Mutating a minibinder against a DUF2849 domain-containing protein

The target is a DUF2849 domain-containing protein from Alphaproteobacteria.

Target sequence: MAAALTTKAILTANDVRNGDVVFWTEDQTWSLSIDDAAIGYGTEETDRLTEVGTLAEAANTVVGAYLVALKPEESNARTPVKLREVRRLAGPSIDFAQAA

Starting minibinder sequence: SSEYEREEMRKFLKLAYNMEDTMEEARETDSPAEKAQLIKTLRKFMKVLENRFPHISIAKFAKELAELEQ

Predicted complex (target, then binder):
């Protein structure tokens, strides 16, 4: 299945200044909350999100911009398909807690 | 001073955590296209770390990235 056939995705990246995981919103801002993420449906919308990410990286605002595929069966929910993306949202819980 | 250094280290660690997660994904993927994209992302992370935190060694990440590119 080609990436151009992805039905539901959001744009995420890391904020260059502080390292936070951030999500692109419909208000054309970056949010810490995945619940604020603009959802792209279909090829046209996901291509636009990809372009936003490319431009934001070129502007040195974010690093590592990419699309996260969401589960299509959960209306209004923003549940990533890949477990690694769920873990990225949670961050390093055990390692940082022990280092403290 | 030392609050600044601790805050700077926290920012570094947030970026480093996401770079390591990306590194692990690149090691595990069976998709050559996905791996190539992840390597590009890792190179961007390296550039950001070098520019923002020039006083913190990133030799570990450089070594790991070189291994992936082989």
């Amino acid at each position: 299945m080609a990436a151009a056939l992805t039905t539901k995705a959001i744009l995420t990246a890391n904020d260059v200044r502080n390292g936070d995981v951030v999500f692109w919103t419909e208000d054309q801002t970056w949010s810490l909350s995945i619940d604020d993420a603009a959802i792209g449906y279909g090829t046209e919308e996901t291509d636009r999100l990809t372009e936003v990410g490319t431009l934001a990286e070129a502007a040195n605002t974010v690093v590592g911009a990419y699309l996260v595929a969401l589960k299509p069966e959960e209306s209004n929910a923003r549940t990533p398909v890949k477990l690694r993306e769920v873990r990225r949202l949670a961050g390093p819980s055990i390692d940082f807690a022990q280092a403290a | 001073s030392s609050e600044y250094e601790r805050e700077e280290m926290r920012k570094f660690l947030k970026l480093a955590y996401n770079m390591e997660d990306t590194m692990e994904e690149a090691r595990e993927t069976d998709s050559p296209a996905e791996k190539a994209q992840l390597i590009k992302t890792l190179r961007k992370f390296m550039k950001v770390l070098e520019n923002r935190f020039p006083h913190i060694s990133i030799a570990k990440f450089a070594k790991e990235l070189a291994e992936l590119e082989q």

Structures and outcomes alike are computer predictions, with nothing measured in the lab.

In trial 1, the L13P mutation severely compromises predicted affinity for the target. L13, in the binder's first helix, rests against target F96, whereas the proline variant cannot be placed on the target with confidence. Proline lacks the backbone NH that a helix needs for hydrogen bonding, so it probably distorts the helix. The starting design remains the running best.

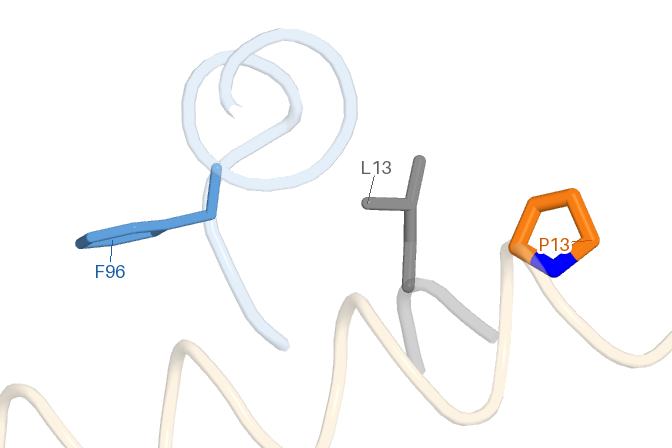
L13P near target F96, with the old side chain in gray, the new one in orange and target residues in blue. These views use one predicted model apiece and draw its polar contacts as dashes; the description keeps to bonds found in a majority of the models.

Trial 2 puts K11L on the binder, and predicted binding falls below the running best. K11, also in the first helix, lies against target N18. With leucine, no reliable complex emerges. A long, flexible side chain with a polar tip may suit this asparagine better than a branched hydrocarbon does, and K11 stays.

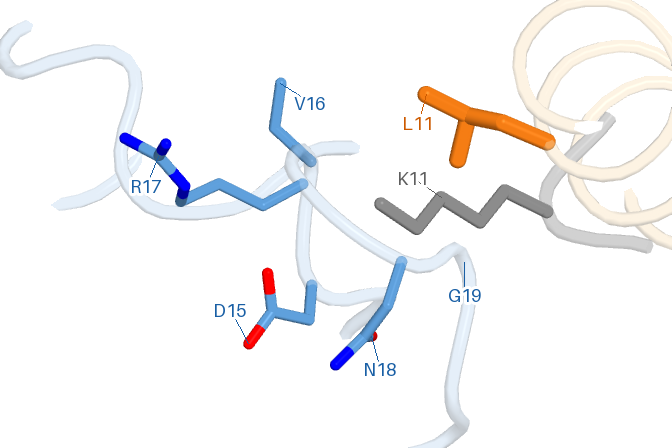
K11L beside target residues D15 through G19.

The K14H variant of trial 3 shows much poorer predicted binding. Binder K14 leans on target G19 and forms a salt bridge with target D20. Histidine is shorter and mostly uncharged at neutral pH, so it is unlikely to keep that pairing, although the variant's placement is too uncertain to confirm this. The lysine is retained.

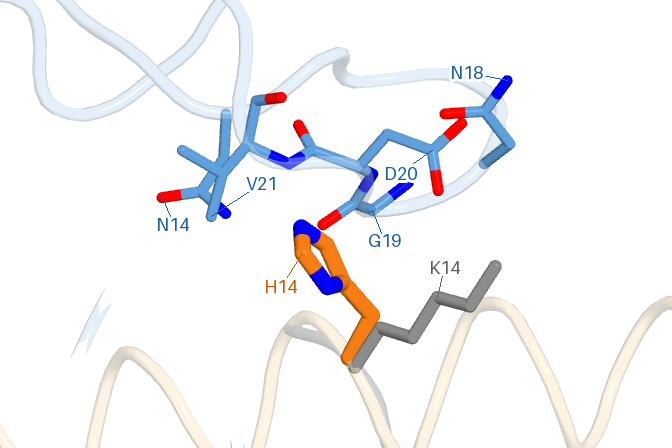
K14H laid onto the earlier design's pose, near target N18, G19 and D20.

In trial 4, the K14T mutation sharply reduces predicted affinity, again leaving no trustworthy binding mode. Threonine has neither the reach nor the charge to pair with target D20, and it is less at home in a helix. Like histidine, it is rejected, and the two results suggest that a long, positive side chain matters here.

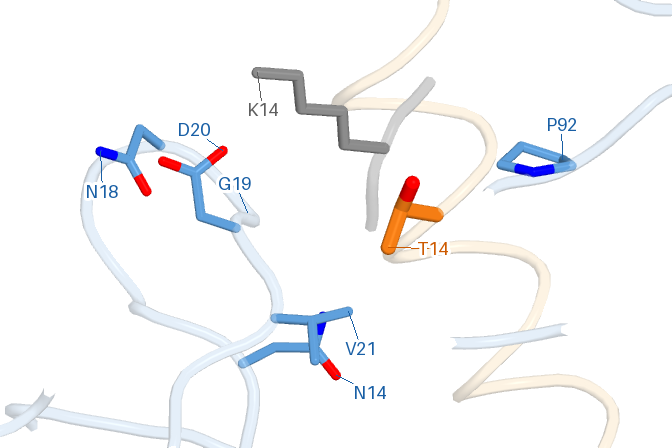
K14T with target G19, D20, V21 and P92 among the residues drawn.

Trial 5 makes F45M, and modelled binding drops far below the running best. From the binder's second helix, F45 covers target V63 and G64. The methionine variant has no dependable docked structure and is set aside. Glycine's lack of a side chain leaves backbone exposed, which a flat ring may cover better than a flexible chain can.

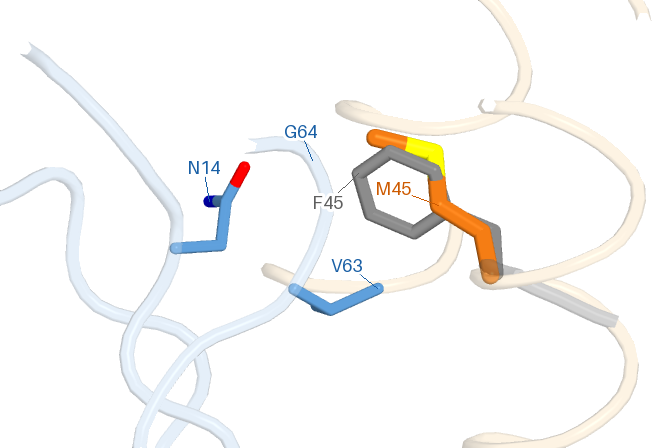
F45M laid onto the earlier design's pose, with target N14, V63 and G64.

The V48I variant of trial 6 shows far weaker predicted binding. Binder V48, about a turn along from F45, nestles against target V16 and V63. Isoleucine is just one carbon larger and equally hydrophobic, yet the model can no longer settle on a complex. The space between these valines may be too tight for it, so V48 is kept.

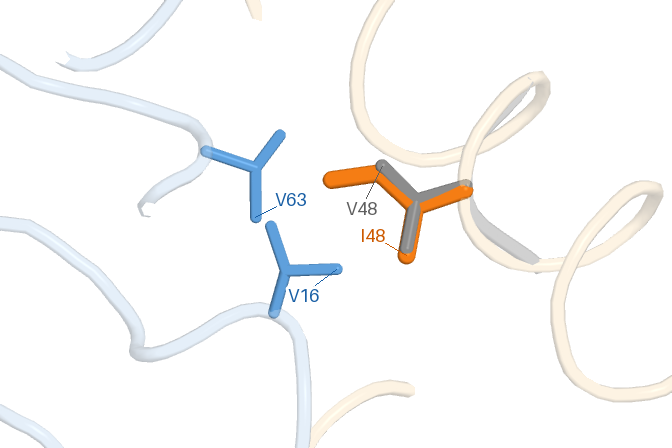
V48I laid onto the earlier design's pose, beside target V16 and V63.

In trial 7, L15F and F45Y together compromise predicted affinity. Binder L15 sits against target N14 and G19, while phenylalanine trades N14 for target V16 and N18. Binder Y45 gains a hydrogen bond to N14 and still meets target V63, but loses target G64. The larger ring at 15 may fit poorly, though this trial cannot separate the two effects. Neither mutation is kept.

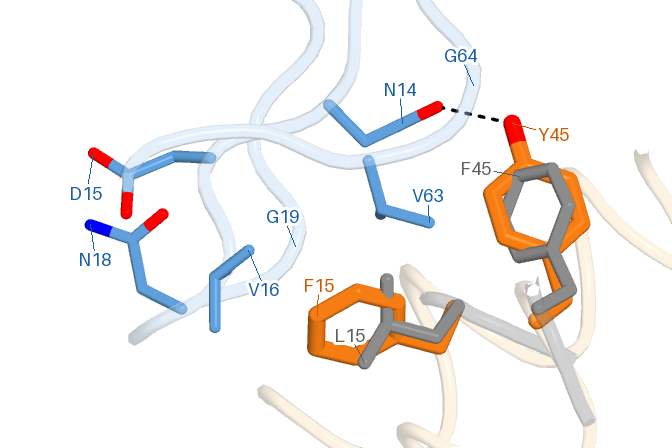
L15F and F45Y around target N14, V16, N18, G19, V63 and G64.

Trial 8 combines E24Q and V48I on the binder, and predicted binding is far down against the running best. Binder E24 only grazes target R84, and the double mutant has no credible placement in which to inspect new contacts. Since V48I alone causes a large loss, the result says little about removing the charge at 24. Both are discarded.

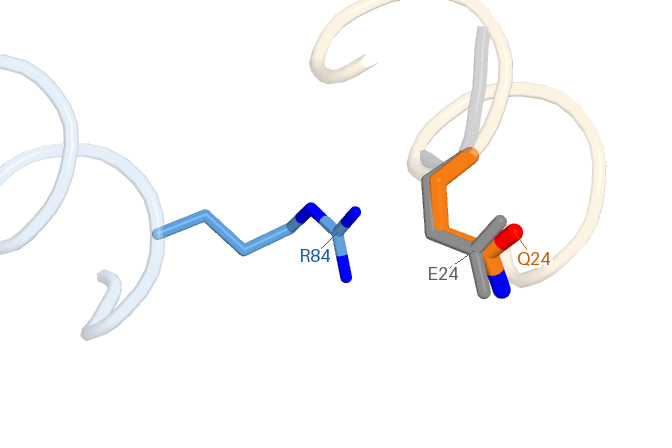
E24Q laid onto the earlier design's pose, near target R84.

The R52E variant of trial 9 shows poorer predicted binding. R52, in the binder's second helix, hydrogen-bonds to the backbone of target R17, whereas glutamate makes no lasting contact. Arginine can donate a hydrogen bond to a backbone carbonyl and a charged glutamate cannot, which probably explains the loss. R52 stays.

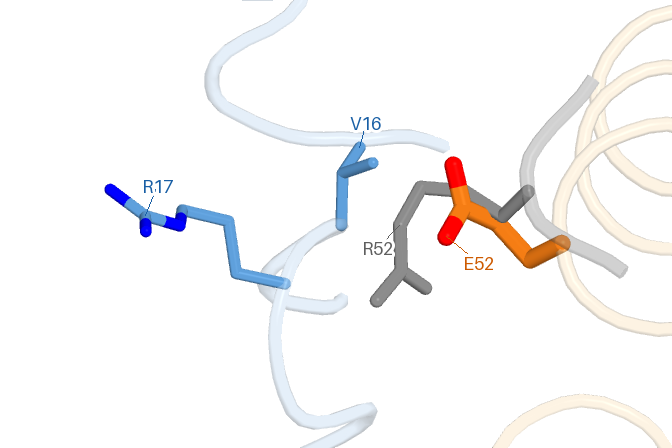
R52E next to target V16 and R17.

In trial 10, the Y17F mutation leaves predicted affinity essentially intact. Binder Y17 lies against target P92 and F96, and phenylalanine keeps both contacts. In this design the aromatic ring appears to do the work, with little help from the hydroxyl. As nothing is gained, the starting design is still the running best.

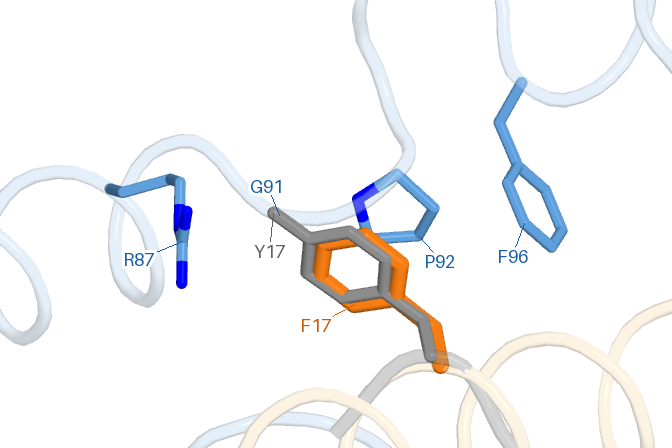
Y17F with target R87, G91, P92 and F96.

Trial 11 introduces L15Y and E28Q, and computed binding is lower than for the running best. Binder Y15 hydrogen-bonds to the backbone of target D15 and V16 and touches target V16 and G19, but gives up leucine's contact with target N14. Binder Q28 loses the salt bridge that glutamate makes with target R84. Binder K11 also comes away from target N18, and binder N18 stops resting on target N14. The new hydrogen bonds apparently do not repay these losses. Either mutation could be responsible, and neither is adopted.

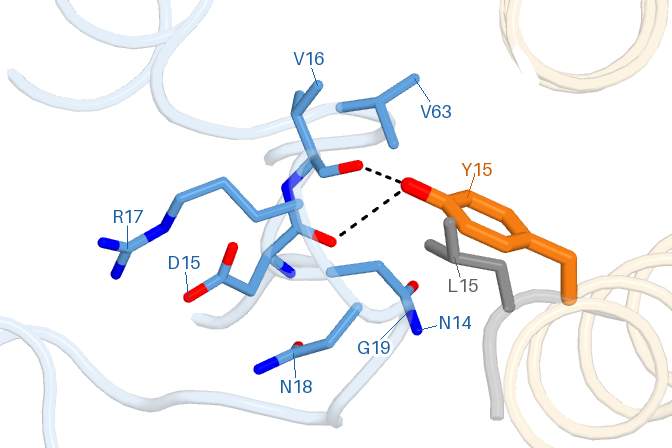
L15Y among target residues N14 through G19 and V63.

The variant in trial 12, carrying L13G and F45Y, shows much better predicted binding. Binder Y45 hydrogen-bonds to target N14 while still covering target V63 and G64, so it adds a polar link without sacrificing the ring's contacts. Binder G13 only brushes target P92 and F96, but binder A16 now reaches F96 and binder Y17 hydrogen-bonds to the backbone of target R87. Removing the leucine may let the first helix settle closer. Neither mutation is tested alone, so the credit belongs to the pair, and this variant becomes the running best.

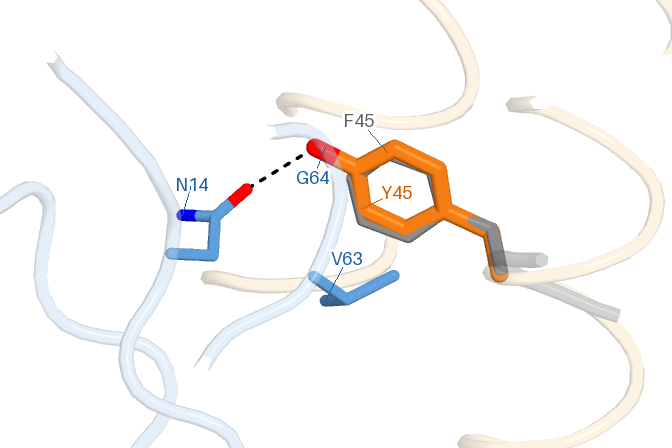
F45Y beside target N14, V63 and G64.

In trial 13, the D21M mutation boosts predicted affinity. In the running best, binder D21 forms a salt bridge with target R84. Methionine gives that up and lies against target R88, while neighboring binder T22 gains a hydrogen bond to R88. Arginine has a hydrocarbon stem as well as a charged tip, and contact with it may be worth more here than the ion pair. D21M joins L13G and F45Y in the running best.

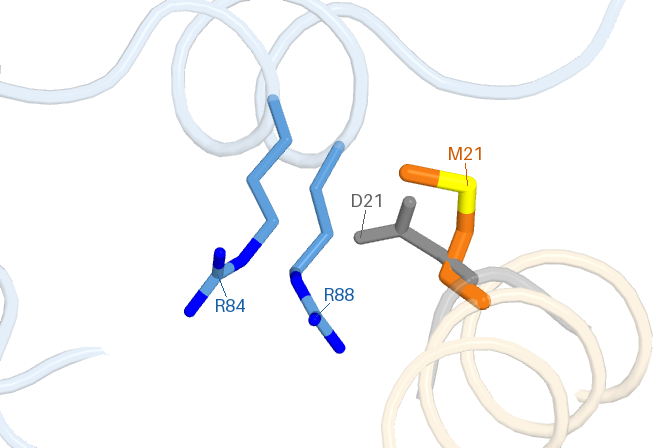
D21M with target R84 and R88.

Trial 14 places Y17L on the binder, and predicted binding declines from the running best. Binder Y17 now touches target R88, G91, P92 and F96 and hydrogen-bonds to the backbone of target R87. Leucine keeps only G91 and P92. Contacts with R88 also rearrange, as binder N18 gains a hydrogen bond to it while binder T22 and E25 lose their links. Given that phenylalanine was tolerated earlier, the missing ring is a likely cause. Y17 remains.

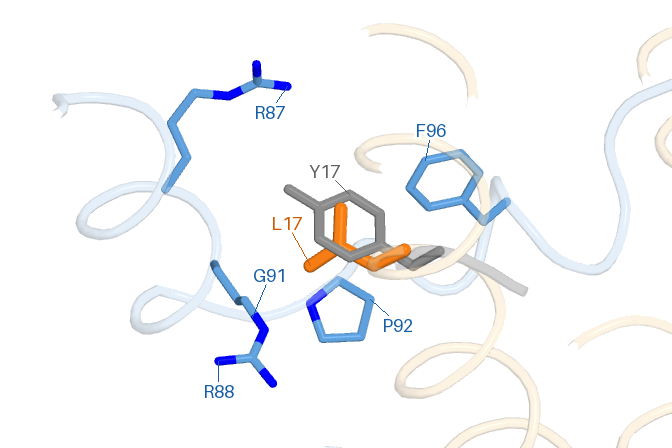
Y17L against target R87, R88, G91, P92 and F96.

The K11G variant of trial 15 shows substantially poorer predicted binding. Where binder K11 rests on target N18, glycine scarcely meets target N18 or G19, and the contacts around target R88 reshuffle as in the previous trial. Glycine removes the side chain and may also loosen the helix. As with leucine at this position, the lysine is preferred and stays.

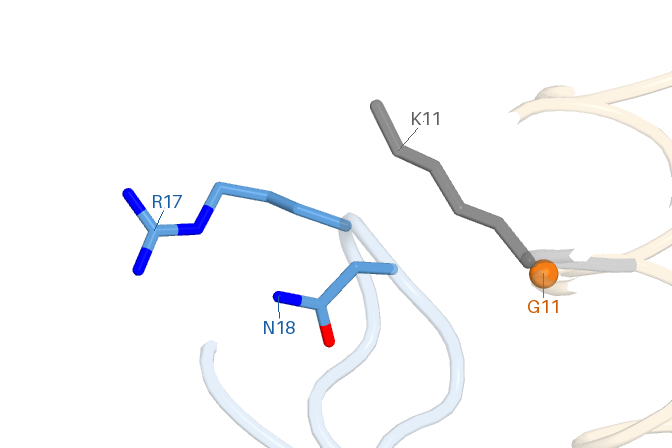
K11G near target R17 and N18.

In trial 16, the K14I mutation greatly weakens predicted affinity. Binder K14 touches target G19 and P92 and pairs with target D20, whereas isoleucine meets target A90 and G91 in a repositioned complex. Binder K11 leaves target N18, and binder Y17 loses its hydrogen bond to target R87. Fresh contacts from binder N18 to target R88 do not compensate. The mutation is rejected, and the shift suggests that the salt bridge helps hold the helix in register.

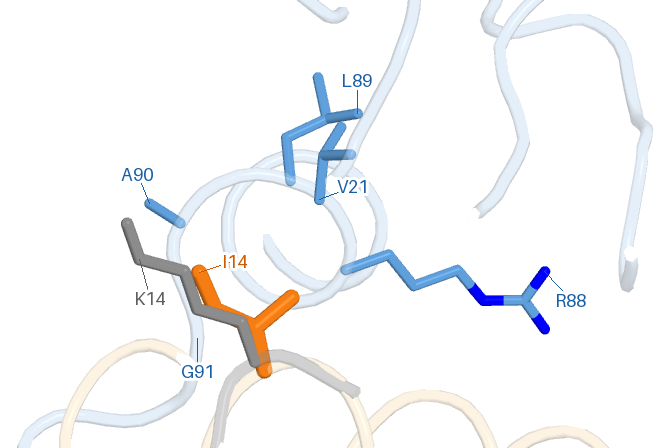
K14I with the old binder laid onto the new pose, near target V21, R88, L89, A90 and G91.

Trial 17 makes L15F alone, and modelled binding ends up far below the running best. Binder F15 again exchanges target N14 for target V16 and N18, while binder V48 loses its contact with V16. Binder T22 and E25 also let go of target R88. The ring may crowd the spot where both binder helices meet the target, which would fit every aromatic tried at 15. It also makes L15F the likelier cause of the loss in trial 7. Leucine is kept.

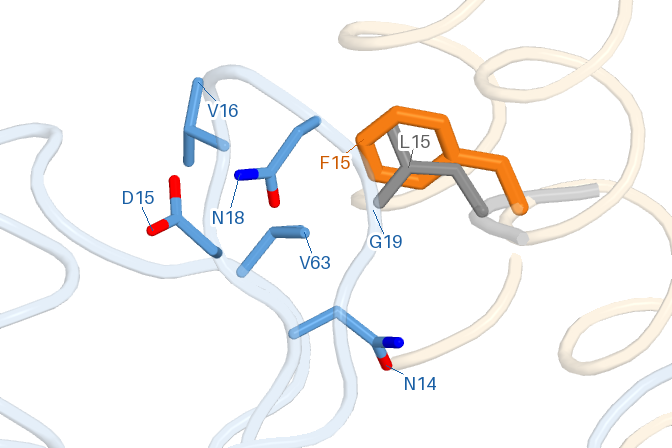
L15F surrounded by target N14, D15, V16, N18, G19 and V63.

The variant in trial 18, with K11L and F61E, shows far poorer predicted binding and yields no convincing complex. K11L replaces the lysine that meets target N18, and was already unfavorable alone in the starting design. F61, in the binder's third helix, has no persistent target contact, so interface contacts cannot explain any effect it has. A charge there might disturb the binder's own fold. Both mutations are dropped.

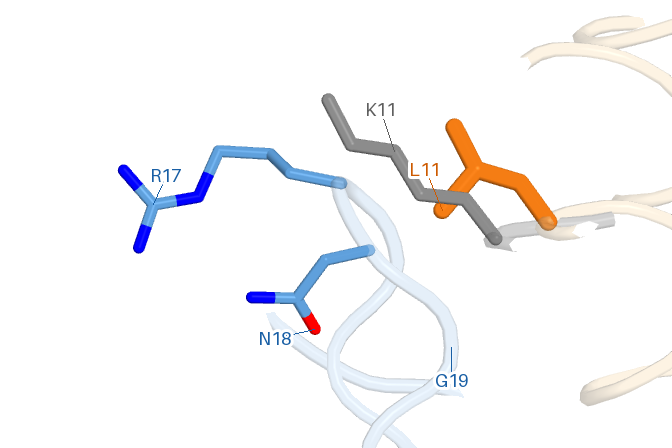
K11L alongside target R17, N18 and G19.

In trial 19, the N18S mutation raises predicted affinity. Binder N18 both presses against target N14 and hydrogen-bonds to it. Serine keeps the hydrogen bond with less bulk, and the residue gains a backbone hydrogen bond with target R88. A smaller polar side chain may leave more room for that arginine to approach. The mutation is carried forward.

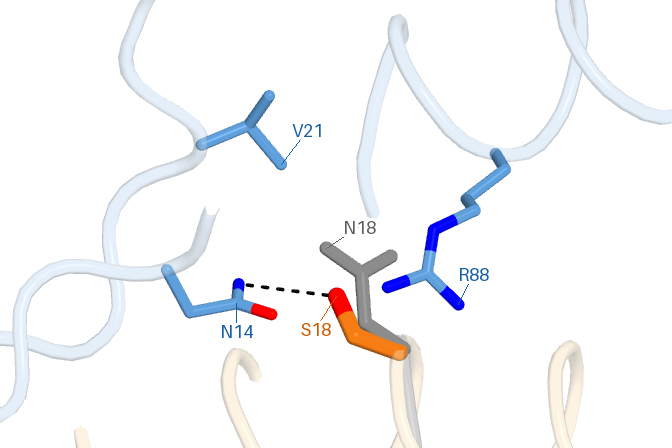
N18S with target N14, V21 and R88.

The best design overall carries L13G, N18S, D21M and F45Y. It has a confidently modelled interface and is predicted to bind far better than the starting design.

Final sequence: SSEYEREEMRKFGKLAYSMEMTMEEARETDSPAEKAQLIKTLRKYMKVLENRFPHISIAKFAKELAELEQ

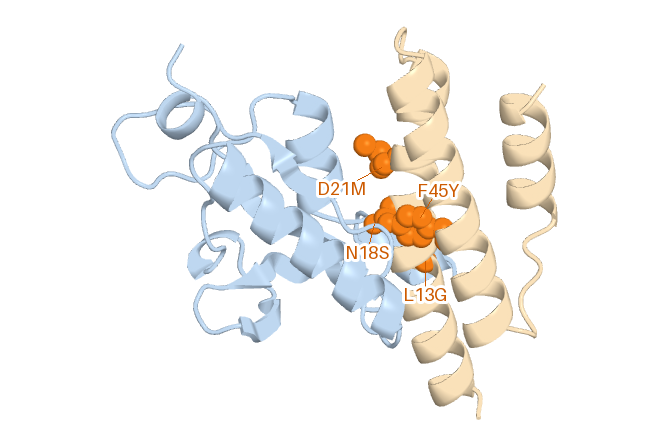
The whole final complex, with the target in pale blue, the binder in pale orange and the side chains that differ from the start as orange spheres.

Along the binder's first helix, the predictions favor lysine at 11 against target N18, lysine at 14 to pair with target D20, and leucine at 15 against target N14 and G19. Position 17 suits an aromatic ring over target P92 and F96. Farther along, a small polar serine at 18, methionine at 21 and threonine at 22 gather around target R88.

On the second helix, they favor tyrosine at 45, adopted together with glycine at 13. In the final model it covers target V63 and G64 and hydrogen-bonds to target N14 and R88. Valine at 48 fits against target V16 and V63, and arginine at 52 reaches the backbone of target R17. Binder E28 and K44 add salt bridges to target R84 and E57, respectively, though neither is tested alone.

The predictions argue against proline at 13, replacing the lysines at 11 or 14, losing the ring at 17 or 45, adding bulk at 15 or 48, and reversing the charge at 52. What they favor for this target is a close fit over its loops, with polar groups that meet D20, N14 and R88 without crowding their neighbors.